Mutating an antibody Fv against a DUF1380 domain-containing protein

The target is a DUF1380 domain-containing protein from Enterobacterales.

Target sequence: MMHGTVKEISTRLTELFDEENPLSVLIWRMDDVMNAAECMDITEREAGRVLSFIADEGDHRRYGIGREAVRDMLNNLREEEREEMREVSVPAGALAAVLSVAEDFMRLKDAQAGPGAGARHWPVENEAMKTVMTVLAR

Starting Fv, with VH and VL each numbered sequentially: VH: QVQLVQSGAEVKKPGASVKVSCKAFGYNLLEDYMHWVRQAPGQGLEWVGWIRPLYSGTNYAQKFQGRVTMTRDTSISTAYMELSRLRSDDTAVYYCARTDTDTYALDIWGQGTMVTVSS VL: DIQMTQSPSSVSASVGDRVTIACRASESVSYFLNWYQQRPGKAPQLLIYAASTLQSGVPSRFSGSGSGTDFTLTINSLQPEDFATYYCQQSLLYTWTFGGGTKLEIK

All structures and effects described here are predictions from a structural model, and none has been verified by experiment.

1. The first candidate carries VH T99E in CDR-H3, where the threonine has no lasting contact with the target. With this mutation, the binder is predicted to bind far more avidly. The glutamate forms a salt bridge with R107, on a target helix, and the likely reason for the gain is that it supplies both the reach and the negative charge that threonine lacks. Packing also appears elsewhere: VH Y55 against target E103, VL L93 against target L108, and VL Y94 against target D104. The mutation is carried forward.

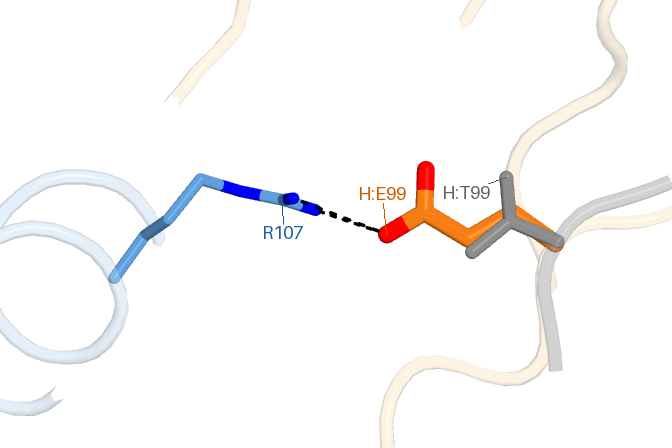
VH T99E beside target R107, with the old side chain in gray, the new one in orange and the target in blue. Each close-up shows one of several predicted models, with close polar atoms joined by dashes; some don't hold up in repeat predictions, and the text doesn't count them.

2. This candidate combines VH Y55L in CDR-H2, VH T101S in CDR-H3 and VL L92F in CDR-L3. VH Y55 rests against target S100 and E103 and hydrogen-bonds to the latter, VH T101 has no stable contact, and VL L92 lies against target A111. When these mutations enter the best design so far, predicted binding is greatly weakened. VH L55 meets target A96 instead, VH S101 stays free, and VL F92 still covers target A111. VH R52 shifts its salt bridge from target E103 to D104, while VH E31 settles against target M133 and A137. Losing the bonds to target E103 is a plausible cause, although no single mutation can be blamed.

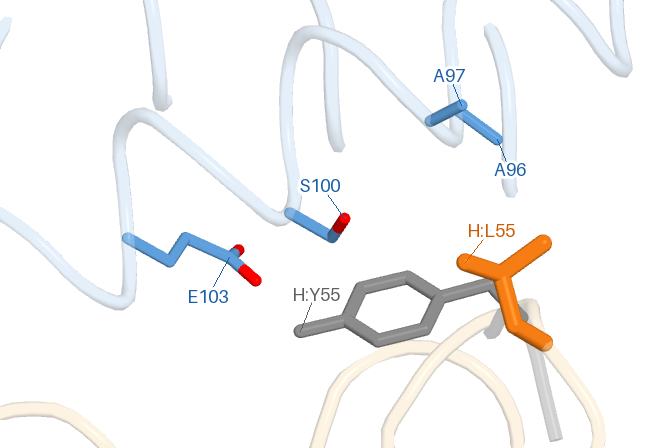
VH Y55L with target A96, A97, S100 and E103.

3. VH R52N in CDR-H2 is paired with VL F32N in CDR-L1. The arginine forms a salt bridge with target E103, and the phenylalanine lies across target D110, A111, G114 and P115. Swapping in the two asparagines is expected to leave a much weaker binder. The model cannot place this candidate reliably, so its contacts are unknown. Asparagine offers neither a positive charge nor a broad nonpolar face, and either loss could matter.

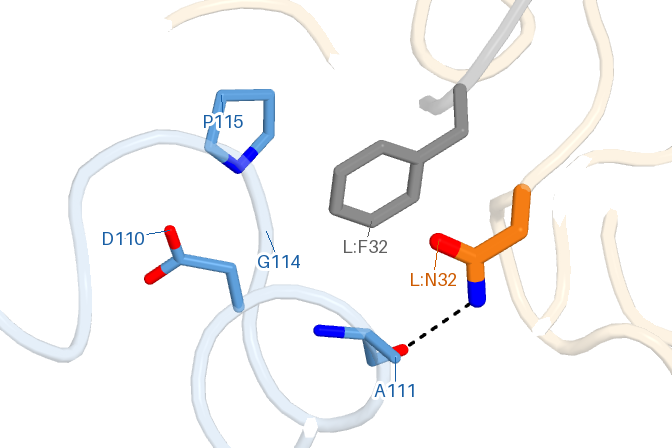
VL F32N with target D110, A111, G114 and P115.

4. The binder is altered by VL Y94R, replacing a CDR-L3 tyrosine that hydrogen-bonds to target D104 and leans on both D104 and R107. Its predicted grip is thereby loosened sharply. No dependable bound arrangement emerges. Arginine could in principle pair with target D104, but it removes the aromatic ring and may bring a positive charge too near target R107.

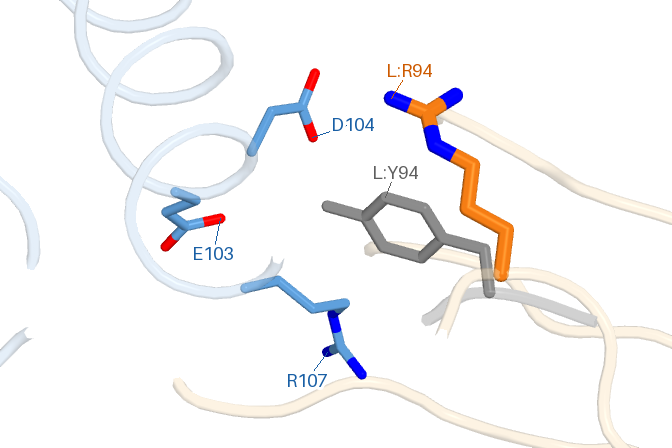
VL Y94R, laid onto the earlier design's pose, with target E103, D104 and R107.

5. The next mutations are VH L30T, at a CDR-H1 leucine that touches target A137, and VH E99Y, at the glutamate paired with target R107. In the model, this candidate looks like a far worse binder than the best design so far. Its position on the target is uncertain. Tyrosine cannot preserve the salt bridge and threonine offers less nonpolar surface than leucine, so both mutations may contribute.

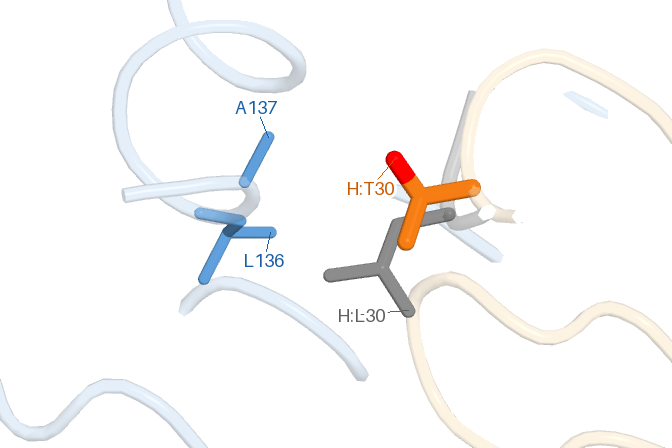
VH L30T with target L136 and A137.

6. VL Y31A shortens a CDR-L1 side chain that rests on P115, in a target loop. Under this mutation, predicted affinity holds about steady. Alanine still reaches the proline, which suggests that the tyrosine ring adds little here. The best design so far remains candidate 1.

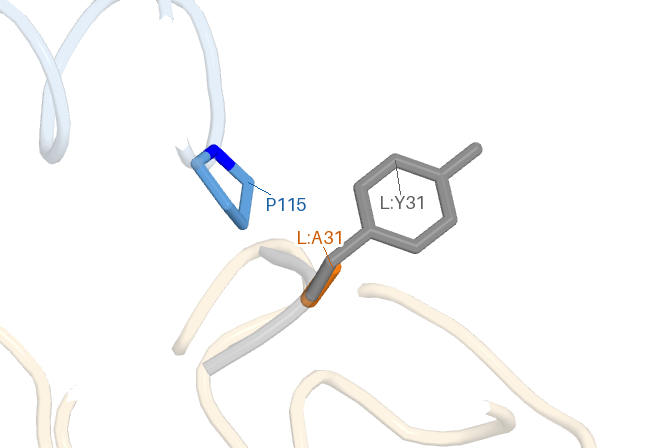
VL Y31A with target P115.

7. VH N28D in CDR-H1 accompanies VH Y104R in CDR-H3. The asparagine hydrogen-bonds to the backbone of target A137, while the tyrosine lies against target R107 and D110 and hydrogen-bonds to D110. With these mutations, the binder is expected to bind less avidly. VH D28 has no lasting contact. VH R104 gains a salt bridge to target D110 but presses against the like-charged target R107, which loses its hydrogen bond with the VL L93 backbone. VH Y33 gains a hydrogen bond to target E103, and VH Y55 reaches target A96. Repulsion and the lost hydrogen bonds probably outweigh these gains.

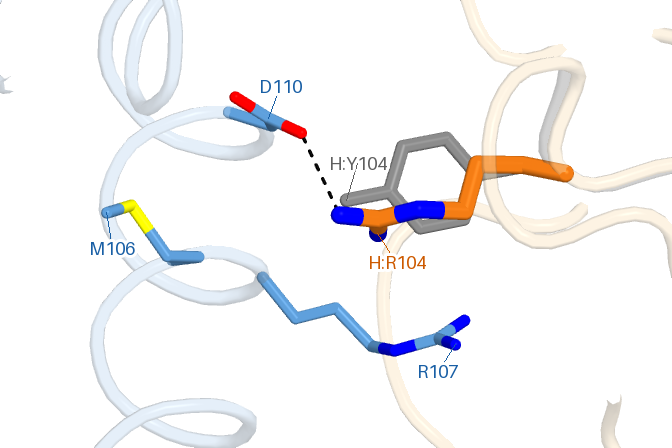
VH Y104R with target M106, R107 and D110.

8. This candidate carries VH Y33F, VH Y55F and VL L93I. VH Y33, in CDR-H1, only grazes target E103 and R107, whereas VH Y55 contacts target S100 and hydrogen-bonds to E103. VL L93, in CDR-L3, sits against target L108 and A111 and bonds to target R107 through its backbone. When all three mutations are introduced into the best design so far, computed binding is severely weakened. The resulting complex is too uncertain to read. Phenylalanine lacks the hydroxyl that tyrosine uses for hydrogen bonding, and the branching of isoleucine may alter the fit, but these effects cannot be separated.

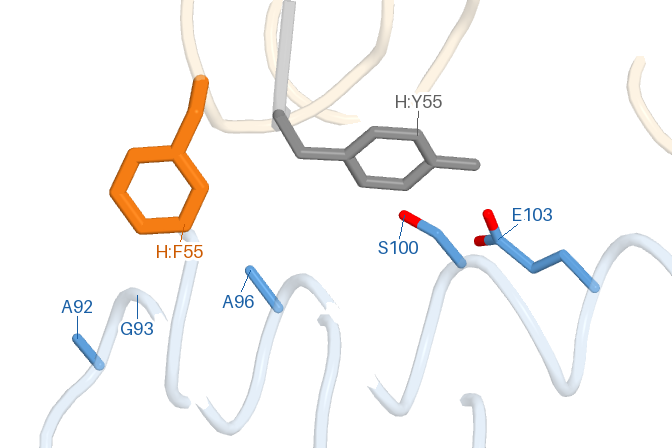
VH Y55F with target A92, G93, A96, S100 and E103.

9. VH Y33F, at the fringe of target E103 and R107, now comes with VH Y104W, at the tyrosine that covers target R107 and hydrogen-bonds to D110. Swapping in this pair is predicted to leave a far weaker binder. VH F33 keeps its glancing contacts, and VH W104 still lies against target R107 and D110, but the hydrogen bond is gone. That loss may explain the result, though a cost from VH Y33F cannot be excluded.

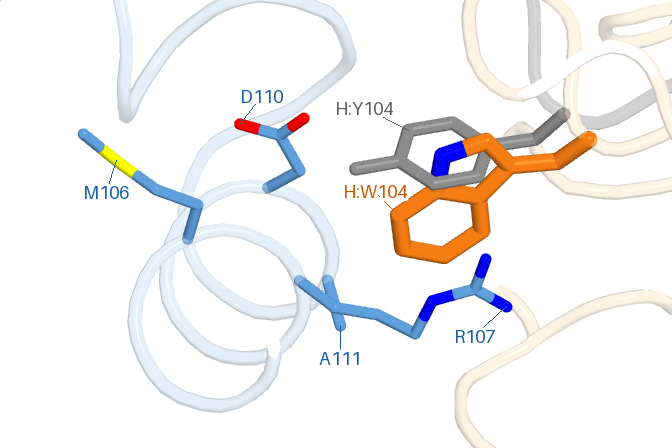
VH Y104W with target M106, R107, D110 and A111.

10. The binder is altered by VH E99S, at the salt bridge to target R107, and VL Y94F, at the tyrosine that touches target R107 and hydrogen-bonds to D104. Its modelled grip is thereby loosened. The serine finds no stable partner. The phenylalanine stays against target D104 and R107 and adds L108, but makes no hydrogen bond. The extra packing apparently does not repay the lost polar interactions.

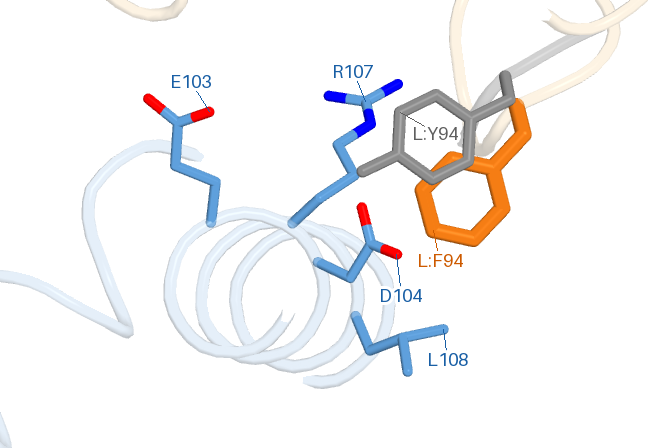
VL Y94F with target E103, D104, R107 and L108.

11. VH L30W enlarges the residue resting on target A137, and VH Y55Q replaces the tyrosine that engages target S100 and E103. In the prediction, this candidate looks like a much worse binder than the best design so far. The tryptophan still meets target A137, while the glutamine contacts target A96 and S100 without bonding to E103. VH R52 gains a salt bridge to target D104, but VL Y94 stops packing against that residue, and VH L54 loses target A137. Every candidate that has replaced VH Y55 has fared badly, which points to the tyrosine, although each carries other mutations too.

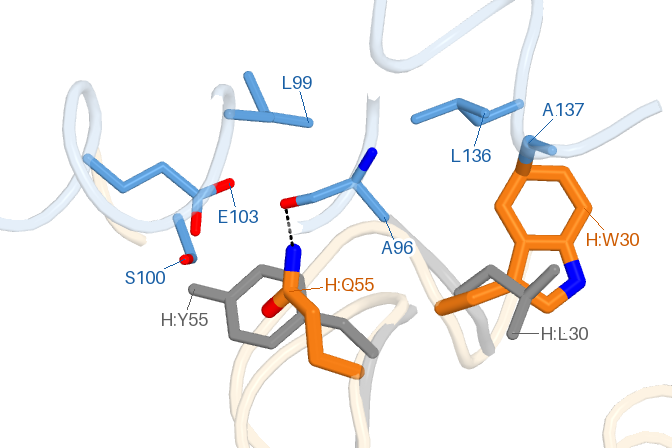
VH Y55Q and VH L30W with target A96, L99, S100, E103, L136 and A137.

12. VH S56D in CDR-H2 is combined with VL S30N and VL Y31A in CDR-L1. VH S56 has no stable contact, VL S30 just brushes target G114, and VL Y31 rests on target P115. Under these mutations, predicted affinity goes up. VH D56 remains without a partner, VL A31 keeps the proline contact, and VL N30 skims the target from A111 through P115. Since VL Y31A alone is about neutral, the gain probably involves one or both of the other mutations, but such light contacts do not clearly explain it. All three are carried forward.

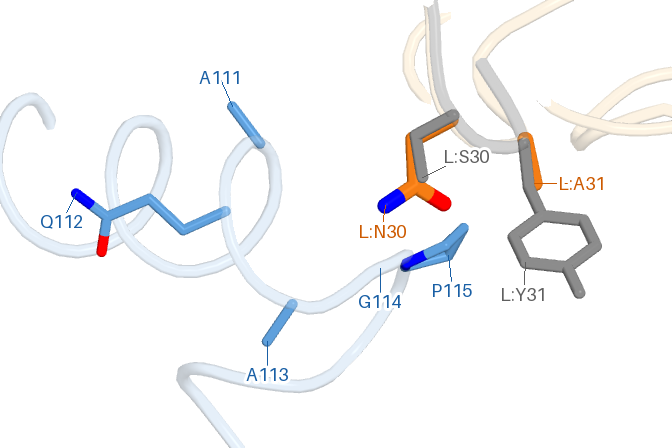
VL S30N and VL Y31A with target A111, Q112, A113, G114 and P115.

13. VH E31L and VH D32N remove neighboring negative charges from CDR-H1. The glutamate is in only faint contact with target M133 and A137, and the aspartate has no steady partner on the target. With these mutations, the binder may well bind more avidly than candidate 12, according to the model. VH L31 now nestles against target M133 and A137, while VH N32 stays unengaged. Leucine probably suits this nonpolar patch better than a carboxylate does, although VH D32N may share the credit. Both mutations are kept.

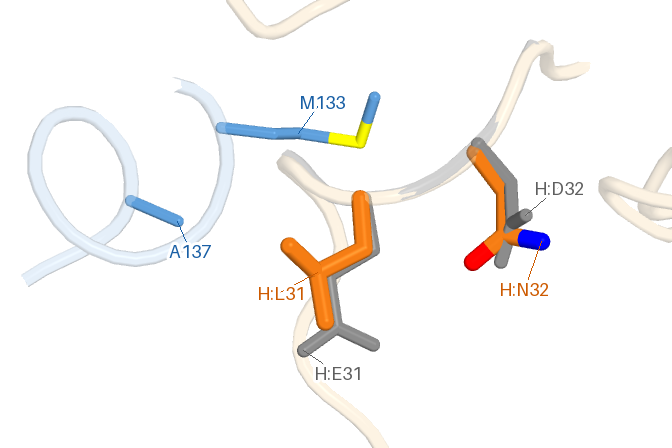
VH E31L and VH D32N with target M133 and A137.

14. VH E99T restores the original threonine in place of the glutamate paired with target R107. When this mutation is introduced into the best design so far, predicted binding is weakened. The threonine makes no lasting contact, and VL L93 loses its packing against target L108. This reversal of the first mutation supports the inference that the salt bridge matters and helps seat neighboring contacts. The glutamate is retained.

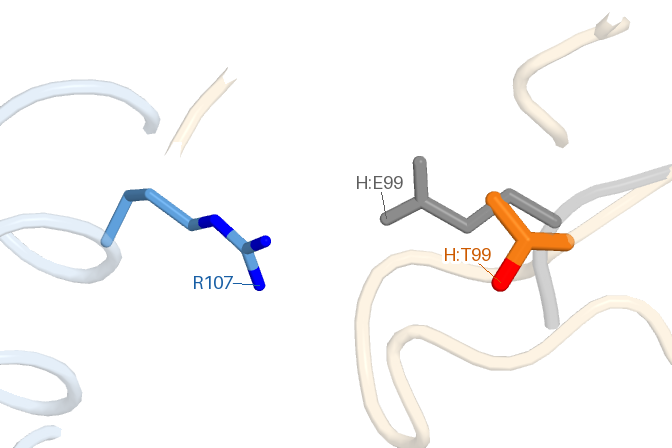
VH E99T with target R107.

The best design overall is candidate 13, which carries VH E31L, D32N, S56D and T99E together with VL S30N and Y31A. It is predicted to bind far better than the starting Fv, and its interface is modelled with moderate confidence.

Final sequences: VH: QVQLVQSGAEVKKPGASVKVSCKAFGYNLLLNYMHWVRQAPGQGLEWVGWIRPLYDGTNYAQKFQGRVTMTRDTSISTAYMELSRLRSDDTAVYYCAREDTDTYALDIWGQGTMVTVSS VL: DIQMTQSPSSVSASVGDRVTIACRASESVNAFLNWYQQRPGKAPQLLIYAASTLQSGVPSRFSGSGSGTDFTLTINSLQPEDFATYYCQQSLLYTWTFGGGTKLEIK

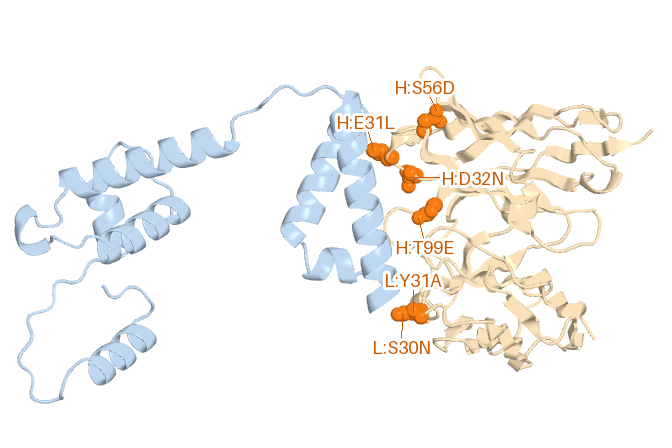
The whole final complex, with the target in pale blue, the binder in pale orange and the side chains that differ from the start as orange spheres.

The predictions favor a binder that complements the charged residues along the target's helical surface. The clearest preference is for glutamate at VH 99, opposite target R107. The target's acidic residues are best met by arginine at VH 52 and tyrosine at VH 55 for E103, tyrosine at VL 94 for D104, and tyrosine at VH 104 for D110, though most of this evidence comes from combined mutations.

On either side of this polar center, the favored contacts are largely nonpolar. Leucines at VH 30, 31 and 54 cover the patch formed by target M133, L136 and A137, where VH N28 adds a hydrogen bond to the backbone. VL F32, L92 and L93 gather around target A111, and alanine suffices at VL 31 beside target P115. The predictions argue against placing further positive charge near target R107, giving up the salt bridges, or trading the hydrogen-bonding tyrosines for side chains that only pack.